Client: The target is an antibiotic biosynthesis monooxygenase from Novosphingobium: MILVIGTFRIPPENLALALPLAERVVHATRAEDGCIAYSYAQDLLDPGLIHVSEKWRDRAALDAHFKTAHMQAWITERASLALHDRAIRVFESDEGVAV

The starting antibody Fv, numbered sequentially along each chain, is: VH: EVQLVESGGGLIQPGGSLRLSCVVSGFTLSNYAMSWIRQAPGKGLEWVSVILGTGITRYADSVKGRFTISRDSSQNTLYLQMNSLRAEDTAVYYCARLLGGDTAWGQGTLVTVSS VL: DIQMTQSPSPLSASVGDRVTITCQASQDIIRALNWYQQKPGKAPKLLIHDASSLQAGVPSRFSGSGSGTDFTFTISSLQPEDIATYYCQQLDYLPFTFGGGTKVEIK

Predicted complex (target, then binder):
């Protein structure tokens, strides 16, 4: 199982333009085969800081995700709206245990 | 089938204006980000401008304030209005949809800016 | 702007040789990198997107690898039809800058 965890930043002047585009990529990605969880969330104390939490069945599912038209469109859109300071890491993991 | 066809290139004097067109087929233009990319003779590739599906535009610093990217969705046509042309704007201009494995380029149109 | 430093700038090799081209970004671009082939008088042709994803219809002798700042493009066995100029392009931040190009010639 693959976990993708991190953050990125949206400039304040671009928040209203970026959030609908982010919502669209999240919706399309949640429908992909092998996507277990996919979420972007605004930080409670820093509205320009976006938290990323993803869970994928395997590496092949994550690699296929990057080939999708919706992800490739998002790459251009986020660059054009100056999304920056991406600090995102990929982890191999088991399912974990409930707490 | 996806196709992009540029036109409107030619010879123009410094300070002049020219409008490039890119007619697309096989996709709805307004659903995608569209770029102009140029290549000076014997030189490398330079990104020039983008228009997003939302209508948001961005420009390279070298053309900001002089060039305007636009589109006509009813004609499936992308435009580049080039004003205050300089000799260093001489290039082949490509329109492109930069979309991962679905990336598509036109064949380019030559703009020559010379006295 | 992100500077893309591509090397070697010109390259001569023999048919059947392994050819390696590198591209270094001035900052972390993760895997947002394309590789193009361009022949004289033609538009660039996408070979590899997202650093390592081979375009449909592109021969398997072409490959890409890397992440972060250091990227490698490889032709495992150079063919005569591979004579071209090769470019990398980053797609992480505007402007979407290109490397300077590597002209590959048969010696």
């Amino acid at each position: 199982m693959i976990l993708v965890i991190g953050t990125f930043r949206i400039p304040p002047e671009n928040l209203a333009l970026a959030l609908p585009l982010a919502e669209r990529v999240v919706h399309a990605t949640r429908a992909e085969d092998g996507c277990i969880a996919y979420s972007y969330a605004q930080d409670l104390l820093d509205p320009g800081l976006i938290h990323v939490s993803e869970k994928w069945r395997d590496r092949a599912a994550l690699d296929a995700h990057f080939k999708t038209a919706h992800m490739q469109a998002w790459i251009t859109e986020r660059a054009s709206l100056a999304l920056h300071d991406r600090a995102i890491r990929v982890f191999e993991s088991d399912e974990g245990v409930a707490v | 089938e996806v196709q992009l066809v540029e036109s409107g290139g030619g010879l123009i004097q410094p300070g002049g204006s020219l409008r490039l067109s890119c007619v697309v087929s096989g996709f709805t233009l307004s659903n995608y980000a569209m770029s102009w990319i140029r290549q000076a003779p014997g030189k490398g590739l330079e990104w020039v401008s983008v228009i997003l599906g939302t209508g948001i535009t961005r420009y390279a610093d070298s053309v900001k304030g002089r060039f305007t990217i636009s589109r006509d969705s009813s004609q499936n046509t992308l435009y580049l209005q080039m004003n205050s042309l300089r000799a260093e704007d001489t290039a082949v201009y490509y329109c492109a949809r930069l979309l991962g494995g679905d990336t598509a380029w036109g064949q380019g149109t030559l703009v020559t800016v010379s006295s | 702007d992100i500077q893309m430093t591509q090397s070697p700038s010109p390259l001569s090799a023999s048919v059947g040789d392994r050819v390696t081209i590198t591209c270094q970004a001035s900052q972390d671009i993760i895997r947002a990198l394309n590789w193009y082939q361009q022949k004289p008088g033609k538009a660039p042709k996408l070979l590899i997107h997202d650093a390592s994803s081979l375009q449909a219809g592109v021969p398997s002798r072409f490959s890409g690898s890397g992440s972060g700042t250091d990227f490698t493009f490889t032709i495992s066995s150079l063919q005569p039809e591979d004579i071209a100029t090769y470019y990398c392009q980053q797609l992480d931040y505007l402007p979407f800058t290109f490397g300077g190009g590597t002209k590959v010639e048969i010696k």

All structures and binding outcomes here come from computation, not experiment.

The first round combines heavy V50->P, light I30->L and light H49->R. Heavy V50 grazes target T76 and S80, light I30 rests on R86, and light H49 on K67. What's the verdict?

Consultant: Detrimental, by prediction. The variant has no dependable placement, so its contacts are unknown. Arginine near target K67 might be repelled, but any of the mutations could be responsible.

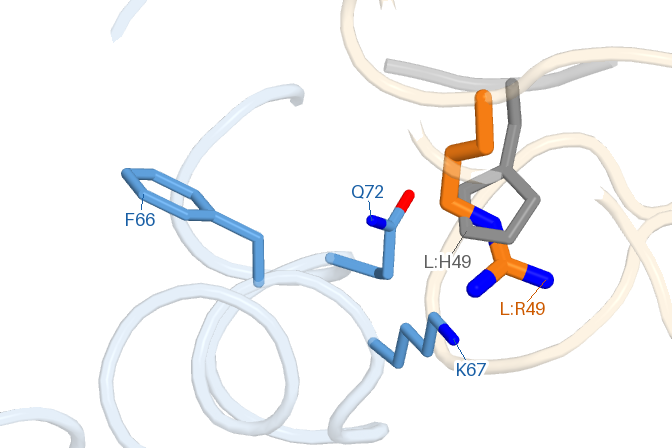
Light H49->R near target F66, K67 and Q72, with old side chains gray, new ones orange and the target blue. Only one of the repeated predictions is pictured each time, with dashes for its possible hydrogen bonds; a bond that most other predictions lack is treated as absent in the text.

Client: Next are heavy A33->L and R58->K. A33 touches target T76, while R58 lies against S80 and hydrogen-bonds to its backbone. Does this variant retain less affinity than the start?

Consultant: Yes, it is predicted to retain less, and its position is uncertain. Leucine may crowd T76, or the shorter lysine may miss the backbone.

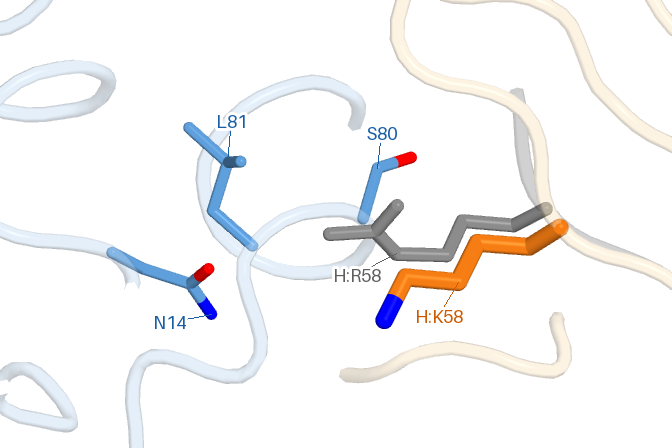
Heavy R58->K, overlaid on the earlier pose, with target N14, S80 and L81.

Client: Heavy L52 sits against target E77 and S80, and light D92 forms a salt bridge with R86. How would you classify heavy L52->F with light D92->K?

Consultant: Detrimental in the model, with no clear binding arrangement. Lysine puts positive charge where an acid paired with arginine, a plausible cost, though phenylalanine's bulk could also matter.

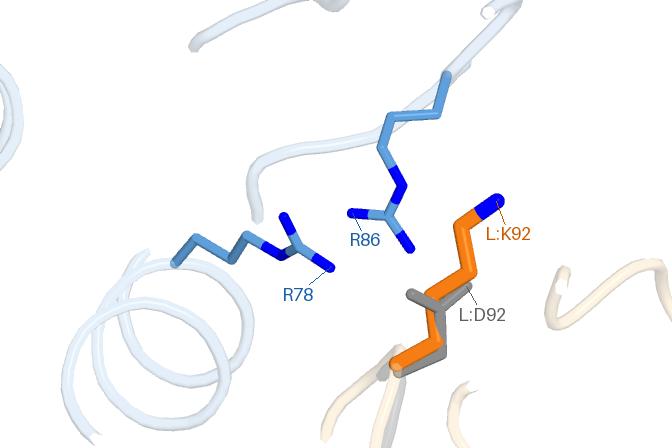
Light D92->K, overlaid on the earlier pose, with target R78 and R86.

Client: Heavy I56 contacts target L17, and light L94 covers A79 and S80. Do heavy I56->F and light L94->S favour binding?

Consultant: They are predicted to disfavour it, leaving the placement unresolved. Serine probably covers the helix less well, and the ring may fit poorly beside L17.

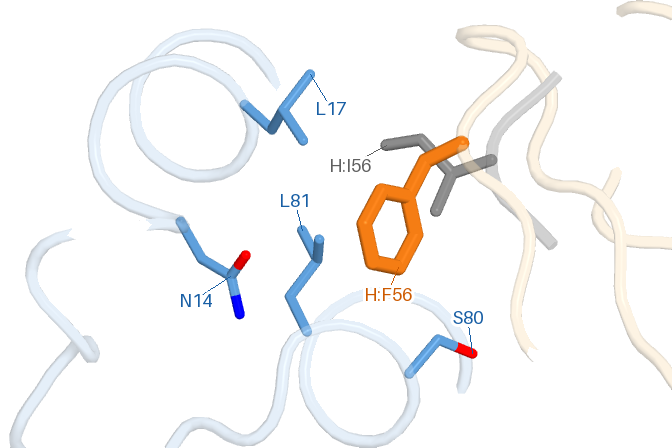
Heavy I56->F among target N14, L17, S80 and L81.

Client: Heavy G100 hydrogen-bonds through its backbone to target Q72, and heavy D102 brushes A69. Is G100->H with D102->L an upgrade?

Consultant: No, a predicted downgrade, without a reliable pose. Replacing glycine may restrict this CDR-H3 loop, though the lost acid is another candidate. The start remains the best design so far.

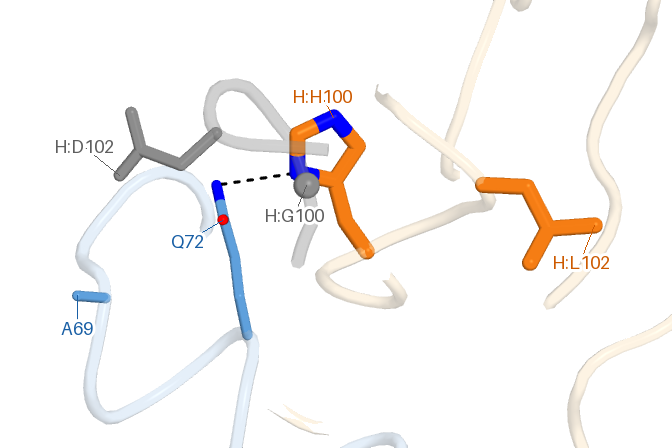
Heavy G100->H and D102->L near target A69 and Q72.

Client: What's the verdict on light I30->D alone, replacing the isoleucine against target R86?

Consultant: Beneficial, as computed, so it becomes the best design so far. Light D30 only skims R86, so direct contact doesn't explain the gain. Negative charge near that arginine may help.

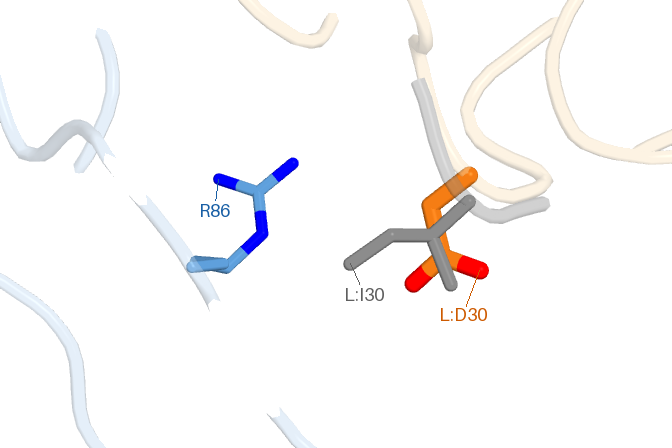
Light I30->D beside target R86.

Client: Now come heavy T54->P, heavy R58->K and light D92->Y. T54 touches target L21, R58 bonds to the S80 backbone, and D92 now pairs with R78 and R86. Is less affinity retained?

Consultant: Yes, far less is predicted, and no pose is convincing. Tyrosine cannot form those salt bridges, lysine may lose the hydrogen bond, and proline could distort CDR-H2. Their effects can't be separated.

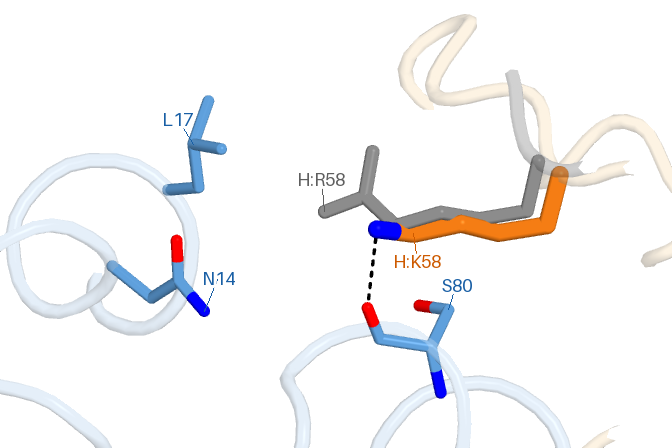
Heavy R58->K near target N14, L17 and S80.

Client: Light A32 just reaches target I75, and light L94 lies over A79 and S80. How do you classify A32->S with L94->G?

Consultant: Strongly detrimental, by prediction, with uncertain docking. Glycine removes the whole side chain covering that stretch of helix, which I suspect matters, although serine may contribute.

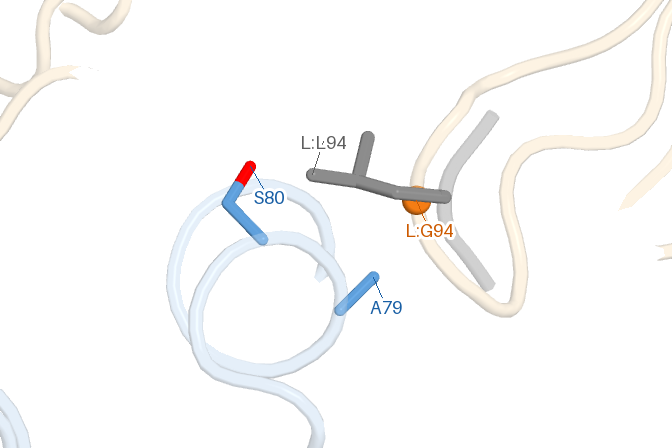
Light L94->G beside target A79 and S80.

Client: Consider heavy L52->R, light D50->M and light L94->S. L52 meets target E77 and S80, D50 lightly contacts F66, Q72 and I75, and L94 covers A79 and S80. Is binding favoured?

Consultant: It is heavily disfavoured in the model, which finds no trustworthy arrangement. Arginine could in principle pair with E77, but may be too long here, and light L94 again loses its hydrophobic bulk.

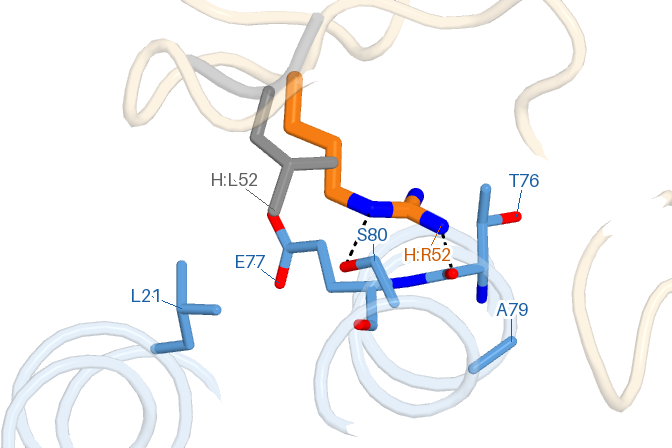
Heavy L52->R among target L21, T76, E77, A79 and S80.

Client: What about heavy L52->Y, heavy L99->K and light F96->Q? L52 contacts target E77 and S80, L99 contacts Q72 and A73, and F96 contacts T76 and A79. An upgrade?

Consultant: No, a large predicted downgrade, with the placement in doubt. Another bulky residue at heavy 52 and the loss of the light 96 ring are both plausible causes.

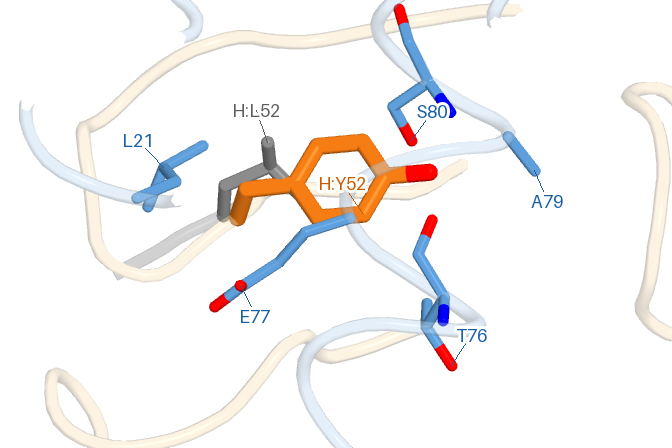
Heavy L52->Y, overlaid on the earlier pose, with target L21, T76, E77, A79 and S80.

Client: Heavy N31 has no lasting target contact, and light D92 bridges to target R78 and R86. Your verdict on heavy N31->S with light D92->E?

Consultant: Predicted to be beneficial, and both carry forward. Heavy S31 grazes target R24, light E92 keeps the salt bridges, and light D30 gains one with R86. Glutamate's extra reach may let the acids share the arginines better, though neither mutation is isolated.

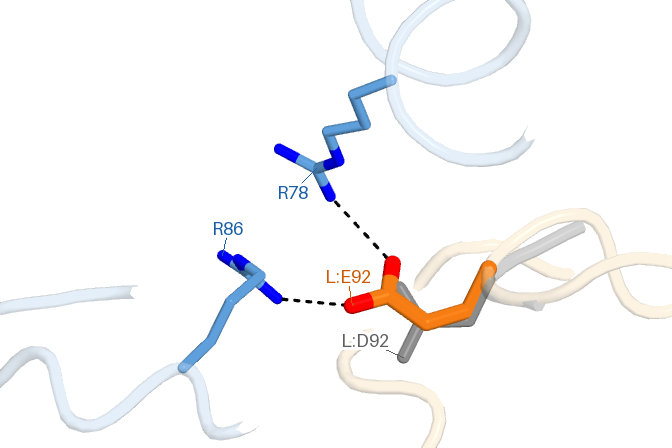
Light D92->E with target R78 and R86.

Client: Light R31 makes no consistent target contact in this design. Does R31->F retain less affinity than the best design so far?

Consultant: Yes, the prediction is lower, even though the ring settles against target F66. The contacts don't explain the loss, but they show that an added contact need not help.

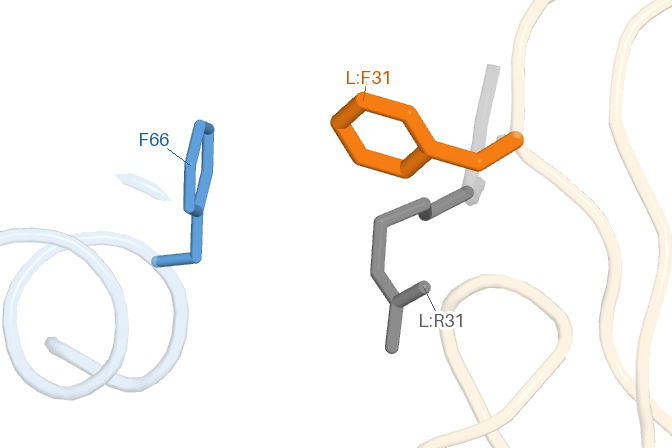
Light R31->F beside target F66.

Client: Next are heavy L99->Q, heavy D102->E and light F96->W. L99 touches target Q72 and A73, D102 now has no stable contact, and F96 rests on T76 and A79. How do you classify them?

Consultant: Enhancing, in the model, giving a new best design so far. Heavy Q99 contacts A73, heavy E102 brushes A69 and Q72, and light W96 stays on T76 and A79. Light E92 loses its bridge to R86, and light Y93 its contact with H84. The larger ring may compensate by covering the helix better, but the credit belongs to the set.

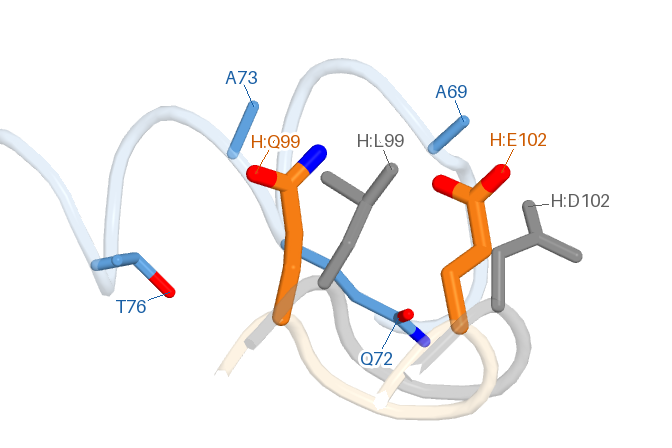
Heavy L99->Q and D102->E with target A69, Q72, A73 and T76.

Client: Heavy L52 still meets target E77 and S80, while heavy G55 has no regular contact. Do L52->V and G55->V favour binding?

Consultant: They are predicted to favour it, and both are kept. V52 adds target L21 to its contacts, and V55 skims L17. The light E92 bridge to R86 and light Y93 contact with H84 return. Compact valine may seat CDR-H2 more snugly, consistent with the setbacks involving larger residues at 52, though V55 could contribute.

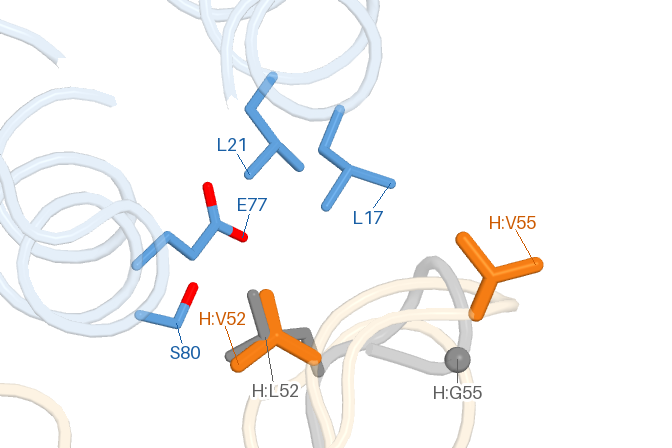
Heavy L52->V and G55->V with target L17, L21, E77 and S80.

Client: Heavy G100 now only grazes target Q72, and light E92 pairs with R78 and R86. Is heavy G100->V with light E92->Q an upgrade?

Consultant: No, a computed downgrade. Heavy V100 gains contact with I75 and a backbone hydrogen bond to T76, but heavy L98 loses its own bond to T76. Light Q92 merely brushes R78 and A79. Glutamine is about glutamate's size but uncharged, so the lost salt bridges are a likely cost.

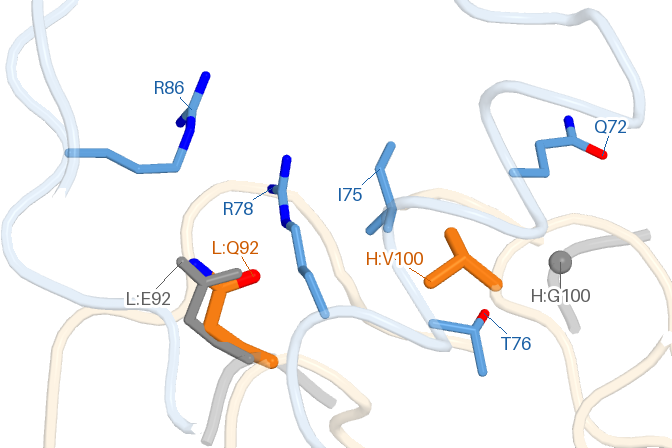
Light E92->Q and heavy G100->V with target Q72, I75, T76, R78 and R86.

Client: Heavy V55 skims target L17, heavy G101 hydrogen-bonds through its backbone to Q72, and light L94 covers A79 and S80. What's the verdict on V55->I, G101->A and L94->A?

Consultant: Strongly detrimental, by prediction, with no dependable pose. Alanine may disturb the glycine's backbone geometry, and shrinking light L94 again accompanies a loss, though it never changes alone.

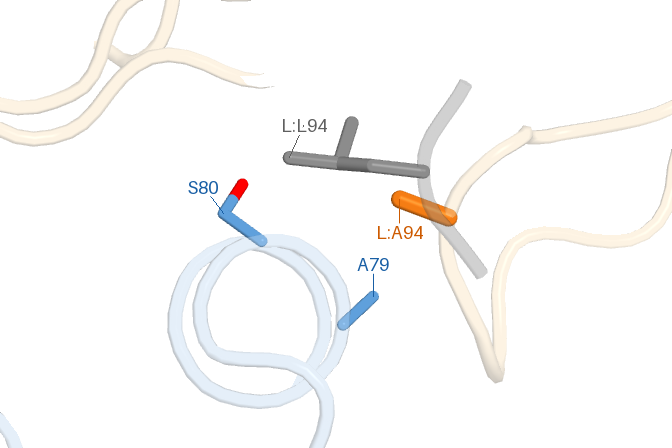
Light L94->A beside target A79 and S80.

Client: Which design is best overall?

Consultant: The one carrying heavy N31->S, L52->V, G55->V, L99->Q and D102->E, with light I30->D, D92->E and F96->W. Its interface is confidently modelled, and its predicted binding is far better than the start's: VH: EVQLVESGGGLIQPGGSLRLSCVVSGFTLSSYAMSWIRQAPGKGLEWVSVIVGTVITRYADSVKGRFTISRDSSQNTLYLQMNSLRAEDTAVYYCARLQGGETAWGQGTLVTVSS VL: DIQMTQSPSPLSASVGDRVTITCQASQDIDRALNWYQQKPGKAPKLLIHDASSLQAGVPSRFSGSGSGTDFTFTISSLQPEDIATYYCQQLEYLPWTFGGGTKVEIK

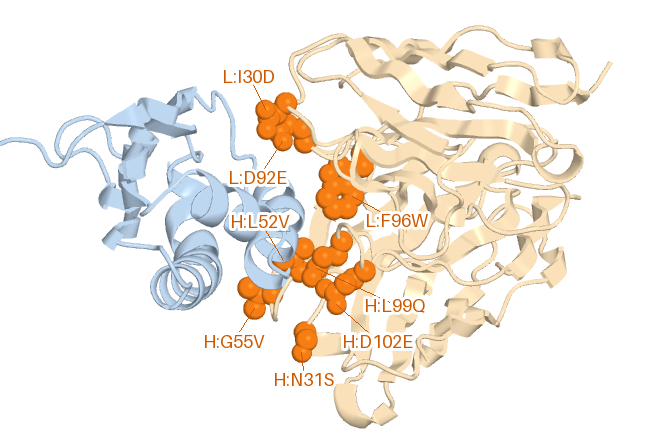
The whole final complex, with the target pale blue, the binder pale orange and changed side chains as orange spheres.

Client: What does this target want from a binder?

Consultant: The predictions favour acids at light 30 and 92, facing target R86 and, for 92, R78, with light Y93 against H84. Along the target helix, they favour leucine at light 94 over A79 and S80, and a large aromatic at light 96 over T76 and A79. Compact valine at heavy 52 suits L21, E77 and S80, while heavy I56 covers L17 and heavy Q99 meets Q72 and A73. Hydrogen bonds run from heavy R58 to the S80 backbone, and from the heavy L98 and G101 backbones to T76 and Q72, respectively.

They argue against removing the acid at light 92, shrinking light 94, enlarging heavy 52, swapping heavy R58 for lysine, or replacing the glycines at heavy 100 and 101. These cautions come from combined mutations, so each remains an inference.